A binder at this site on the eukaryotic small nuclear ribonucleoprotein Sm D2 faces a mixed chemical problem. An exposed strand edge offers backbone hydrogen bonds, nonpolar side chains lie along that strand and a neighbouring helix, and charged and amide groups ring the patch. The binder has to cover the nonpolar surface while leaving the polar groups with partners or with access to water. All structures and outcomes here are computed, and none comes from a measurement.

Target sequence: MSARPMEEDTEKTEEEEFSTGPLSVLTMSVKNNTQVLINCRNNKKLLGRVKAFDRHCNMVLENVKEMWTEVPKTGKGKKKAKPVNKDRFISKMFLRGDSVIIVLRNPK

Starting minibinder, 75 residues: GYIVFDDKVLKQLRKKIEEKRKNAKYYNENGNPIFAISFKDSNGKIGYLLTLGYKPEKIIEILKELSKDEKILFQ

In the starting model, binder residues Y48, L50 and L52, in and just beyond the second strand, pair through their backbones with target R105, V103 and I101. The binder's second helix and tail cover the target sheet around L37 and I102, while an earlier loop meets the helix at target P22. Each round is compared with the parent, the best design so far.

## Round 1: L50A+I72T

If L50A+I72T goes ahead, the parent is predicted to remain much the better binder. Binder L50 sits among target P22, L23, V25, L26 and V103, where helix meets strand, and I72 in the binder's tail rests against target L37 and K45. Both substitutions remove nonpolar bulk, and the variant has no reliably modelled pose. This round alone cannot apportion the loss, and neither is kept.

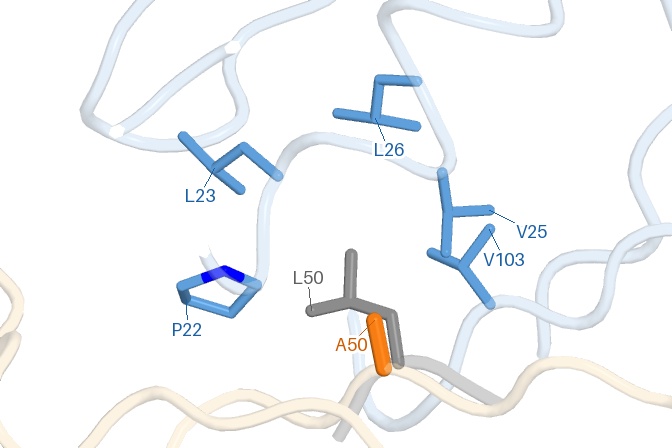
L50A beside target P22, L23, V25, L26 and V103, with the old side chain gray, the new one orange and target residues blue. Here and below, any dashes link polar atoms that lie close in one sampled model; the text goes by what most predictions agree on, which may be fewer bonds.

## Round 2: I34E+L50F

If we introduce I34E+L50F, we see far looser predicted binding. Binder loop residue I34 leans on target P22, which glutamate only grazes. Phenylalanine at binder position 50 keeps the backbone bond to target V103 but trades contact with L26 for C57. A rigid ring may fit this recess less well than leucine, although the glutamate could also contribute. The parent stands.

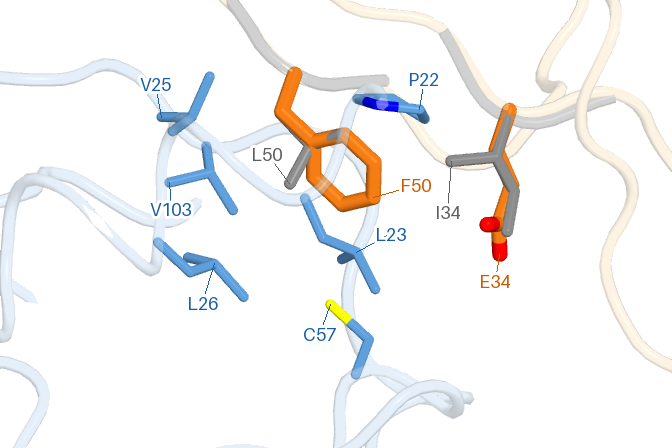
L50F and I34E with target P22, L23, V25, L26, C57 and V103.

## Round 3: F35L

F35L produces essentially unaltered binding in the model. This residue of the binder's first strand only brushes target P22, whether phenylalanine or leucine. The ring seems to add little to recognition, and the substitution is not adopted.

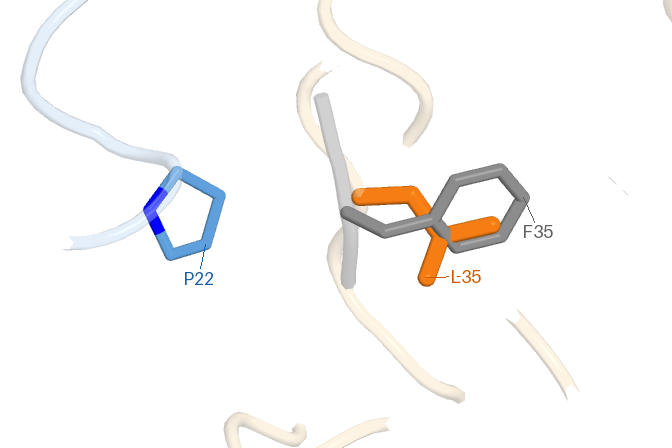
F35L near target P22.

## Round 4: I34Q

Swapping in I34Q is expected to leave an equally good binder. Isoleucine's contact with target P22 gives way to glancing approaches to P22, L23, R55 and C57. Tolerance of a polar amide suggests that this loop position need not bury a nonpolar group. The parent keeps I34.

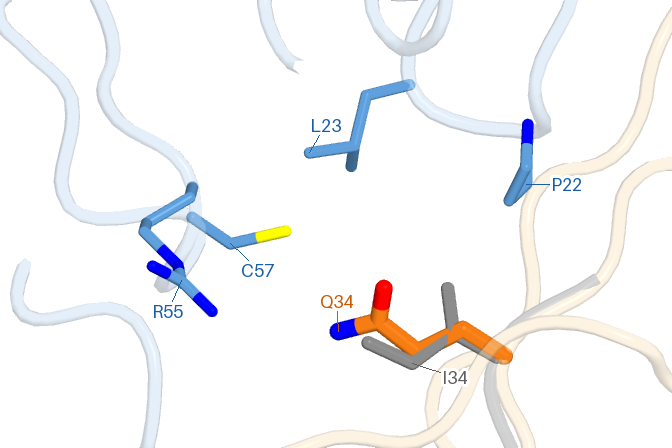
I34Q with target P22, L23, R55 and C57.

## Round 5: K58M

What K58M does, basically, is leave predicted binding as it was. From the binder's second helix, lysine and methionine alike scarcely reach target I101. Removing the charge creates no close nonpolar contact, and K58 stays.

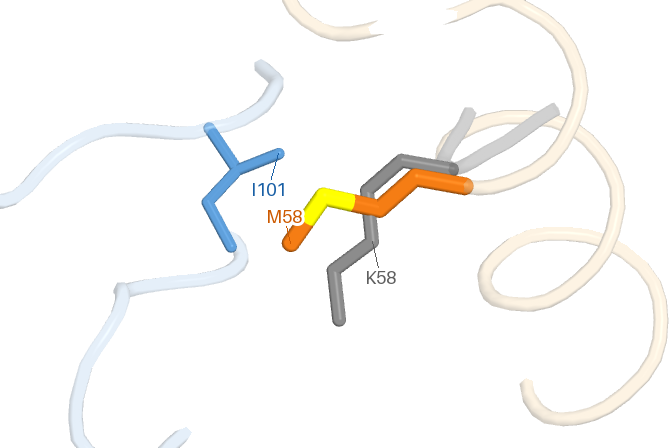
K58M near target I101.

## Round 6: F35R+F74L

With F35R+F74L, the parent is predicted to be matched as a binder. Arginine at binder position 35 remains at the fringe of target P22. In the binder's tail, F74 lies against target Q35, V36, L37, L47 and N106, whereas leucine holds no lasting contact.

Elsewhere, binder Y26 exchanges its packing against target E17 and G21 for a hydrogen bond to E17 and contact with F18 and L23, and binder I34 slips off target P22. These changes may offset one another, or F74 may matter less than its broad footprint suggests. Neither substitution is carried forward.

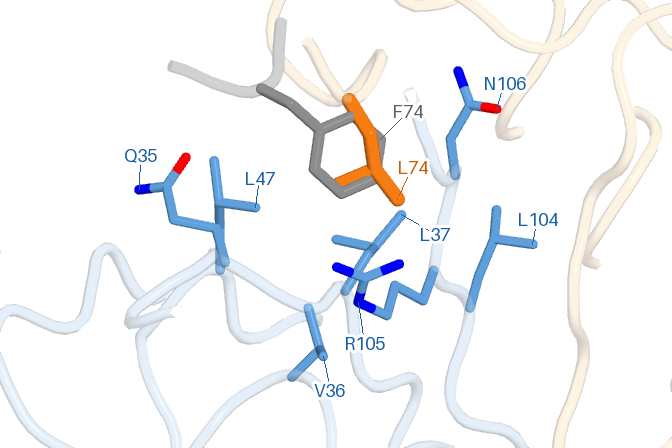
F74L with target Q35, V36, L37, L47 and L104 through N106.

## Round 7: L50A

If we introduce L50A alone, we see far looser computed binding. As in round 1, no dependable pose emerges, so this substitution suffices for the loss without I72T. Alanine could still offer a backbone bond to target V103, but its methyl group cannot span the space toward target P22, L23, V25 and L26. Strand pairing here probably depends on a side chain that fills that space. L50 is retained.

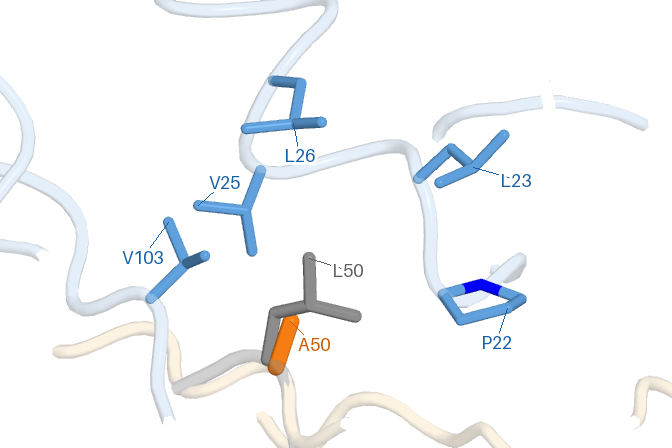
L50A among target P22, L23, V25, L26 and V103.

## Round 8: L66W

L66W produces no clear change in predicted binding. Leucine, in the binder's second helix, touches target L37 and K45. Tryptophan keeps L37, reaches I102 and L104 and hydrogen-bonds to N39, but both it and binder I72 lose contact with target K45. The wider reach brings no evident net benefit, and the parent is unchanged.

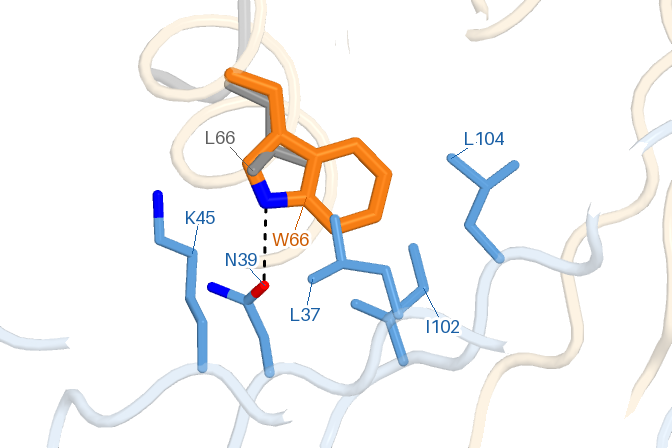
L66W with target L37, N39, K45, I102 and L104.

## Round 9: K71R

Swapping in K71R is predicted to make a stronger binder. Lysine in the binder's tail has no persistent partner. Arginine lies against target M67 and N85, hydrogen-bonds to the backbone of target W68 and K86, and uses its own backbone to bond with target K65. Binder I72 moves from target K45 to M67, and the binder's own K45 meets target K108.

Since the charge is unchanged, the gain probably comes from the flat guanidinium group, which can donate hydrogen bonds in several directions. This apparently outweighs the nearby positive charge of target K45. The K71R variant becomes the parent.

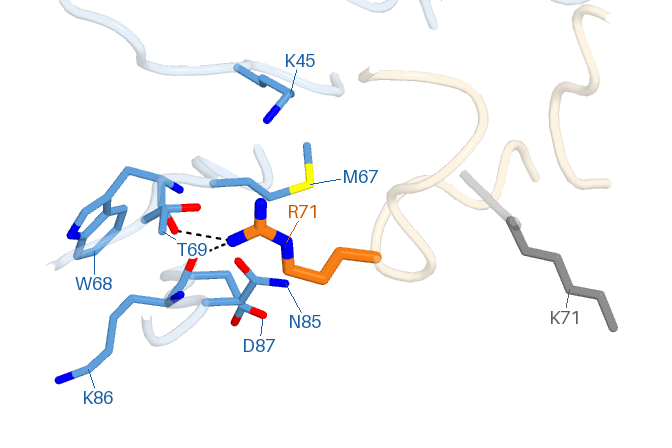
K71R, with the old binder laid onto the new pose, beside target K45, M67, W68, N85 and K86.

## Round 10: G47W+Y48E

What G47W+Y48E does is boost predicted binding. In the binder's second strand, G47 hardly reaches target R105 and P107, while tryptophan lies along L104, R105 and N106. Glutamate at binder position 48 preserves the backbone bond to target R105, adds a salt bridge to it, and contacts V25 and P107. Binder I3 loses target L104, and binder K45 loses target K108.

Added buried surface and complementary charge are both plausible causes, but their shares cannot be separated. Both substitutions join K71R in the parent.

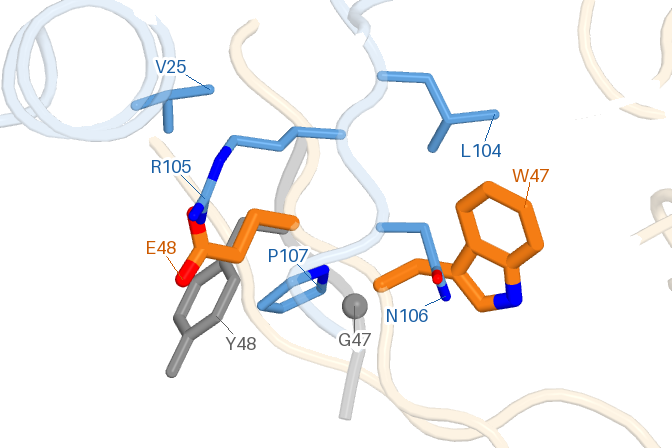
G47W and Y48E with target V25, L104, R105, N106 and P107.

## Round 11: L66D

If L66D goes ahead, the variant is expected to match the parent as a binder. Aspartate maintains leucine's contacts with target L37 and K45, adding a salt bridge to that lysine and a hydrogen bond to N39. Binder L63 gains target I102, while binder Y26 loses target E17. The polar bonds may only repay the cost of stripping water from a carboxylate. L66 stays.

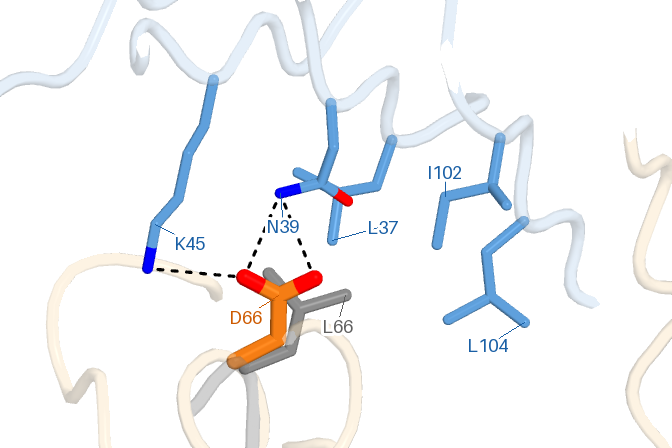
L66D with target L37, N39, K45, I102 and L104.

## Round 12: Y26F

If we introduce Y26F, modelled binding holds steady. Either ring in this binder loop rests against target E17, G21 and P22, so the tyrosine hydroxyl appears dispensable. The substitution is not taken up.

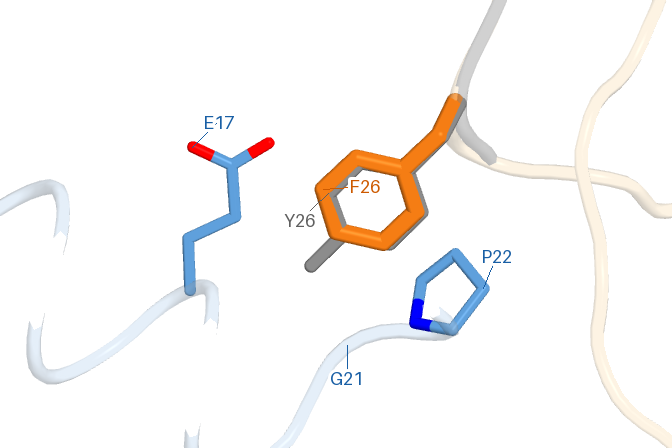
Y26F beside target E17, G21 and P22.

## Round 13: Y26L

Y26L produces about the same predicted affinity as the parent. Leucine retains target P22 but gives up E17 and G21, which suggests that the ring's extra reach contributes little. The binder keeps Y26.

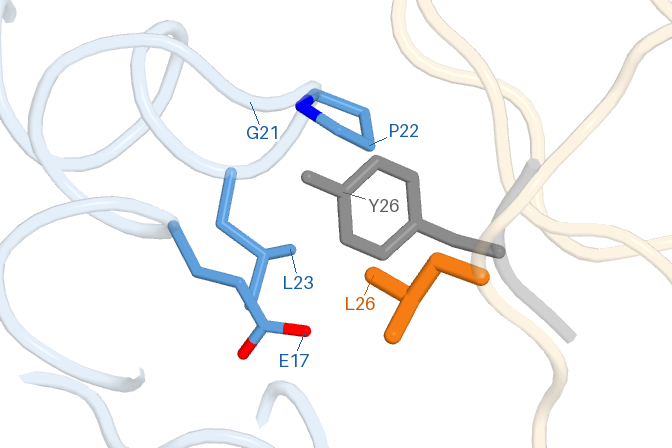
Y26L with target E17, G21, P22 and L23.

## Round 14: K55S

Swapping in K55S leaves an equally good binder by computation. Neither side chain, in the loop before the binder's second helix, engages the target consistently, which fits the neutral result. The parent stands.

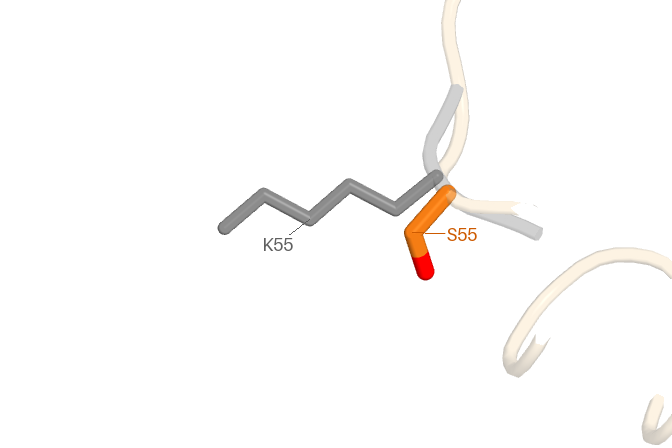
K55S, with no target residue near enough to draw.

## Round 15: F39D+E48L

What F39D+E48L does is sharply reduce predicted binding. F39, in the binder's first strand, covers target L104; aspartate instead forms a salt bridge with target R105. Leucine at binder position 48 touches L104 but loses glutamate's salt bridge and backbone bond to R105, along with its contacts to V25 and P107.

The binder also settles differently. Its L52 gains target R41 and I101 and its L63 gains L104, while its F5, Y26 and W47 lose target L104, G21 and N106 respectively. Exchanging the acidic and nonpolar positions may pull this end of the paired strand out of place, though neither substitution can be blamed alone. Both are discarded.

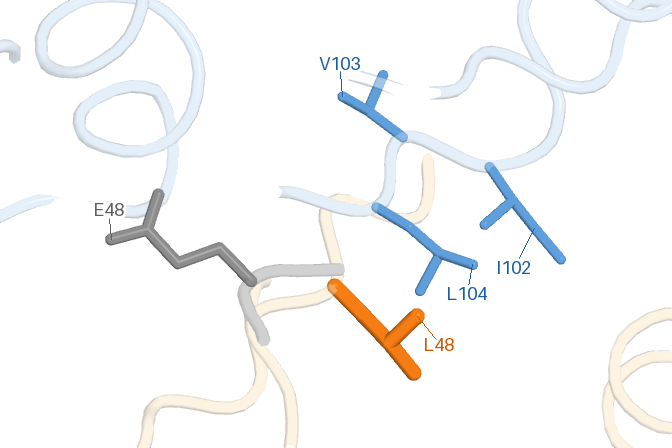
E48L, with the old binder laid onto the new pose, beside target I102, V103 and L104.

## Round 16: L49M

With L49M, the parent is matched in predicted binding. Both side chains reach from the binder's second strand to target I102 and L104. Binder K58 and L66 gain contact with target I101 and N39 respectively, and binder F5 loses L104. Methionine seems to supply equivalent nonpolar cover, and L49 remains.

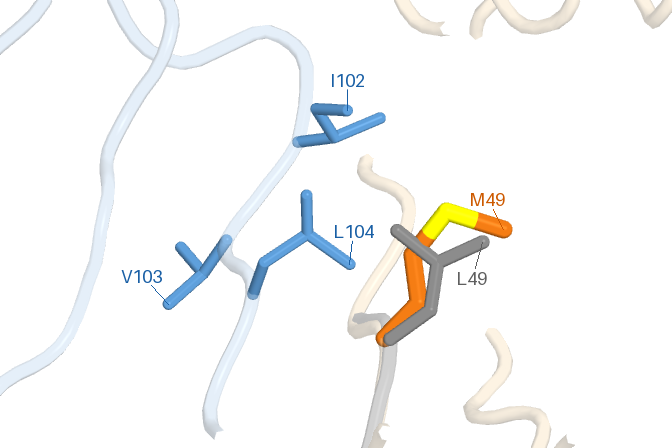
L49M with target I102, V103 and L104.

## Round 17: D69P

If we introduce D69P, we see steady computed binding. Proline in the binder's tail gives up aspartate's salt bridge to target K45 and finds no other partner. Binder R71 loses its backbone bond to target K65 and its contact with M67, but also moves away from the like charge of target K45. Relief of repulsion might offset the losses, although the contacts do not settle this. D69 is kept.

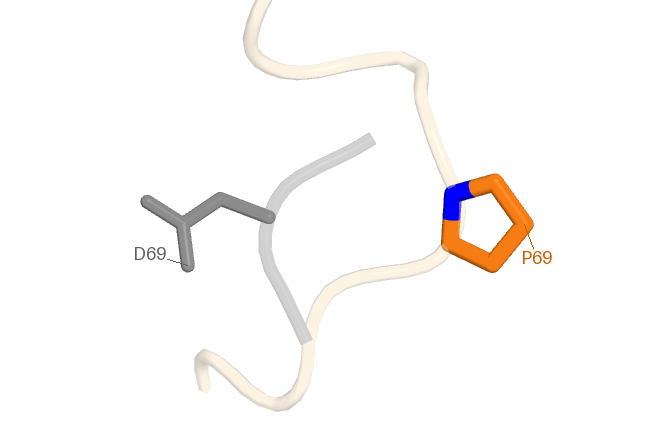
D69P, with the old binder laid onto the new pose and no target residue near enough to draw.

## Round 18: F5L+I34E

F5L+I34E produces essentially unaltered predicted binding. Leucine at binder loop position 5 loses the ring's contact with target L104, but binder I3 reaches that residue, perhaps compensating. Glutamate at binder position 34 again only skims target P22. Its tolerance here points to L50F as the likelier cause of the loss in round 2, though the backgrounds differ. Neither substitution is adopted.

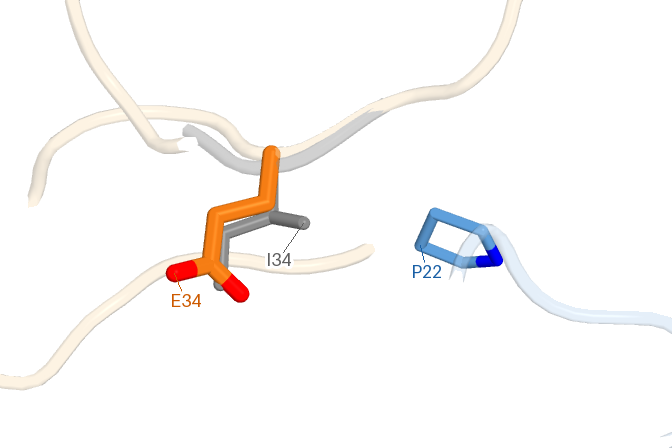
I34E near target P22.

## The final design and what the site favors

The best design overall carries G47W+Y48E+K71R. It is predicted to bind far better than the starting design, with a confidently modelled interface.

Final sequence: GYIVFDDKVLKQLRKKIEEKRKNAKYYNENGNPIFAISFKDSNGKIWELLTLGYKPEKIIEILKELSKDERILFQ

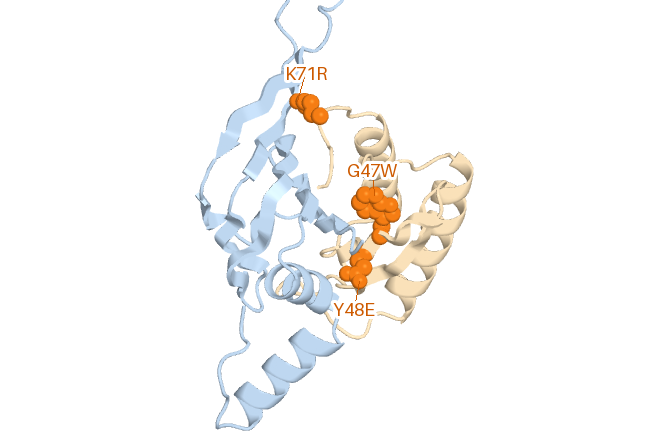
The whole final complex, with the target pale blue, the binder pale orange and side chains that differ from the start as orange spheres.

The predictions favor a binder strand paired with target I101, V103 and R105, with leucine at binder position 50 filling the space between target helix and strand. Beside it, leucine or methionine at binder position 49 covers target I102 and L104. Tryptophan at 47 and glutamate at 48 are favored as a pair, supplying a broad ring and a countercharge around target R105. In the binder's tail, arginine at 71 is preferred to lysine, probably for its bonds to the backbone of target W68 and K86.

The models argue against shrinking binder L50 to alanine, less certainly against enlarging it to phenylalanine, and against combining an acid at 39 with a nonpolar residue at 48. Binder positions 5, 26, 34, 35, 55, 58, 66, 69 and 74 each accept different side chains without predicted gain, so a new contact at such places is not in itself a reason to expect tighter binding.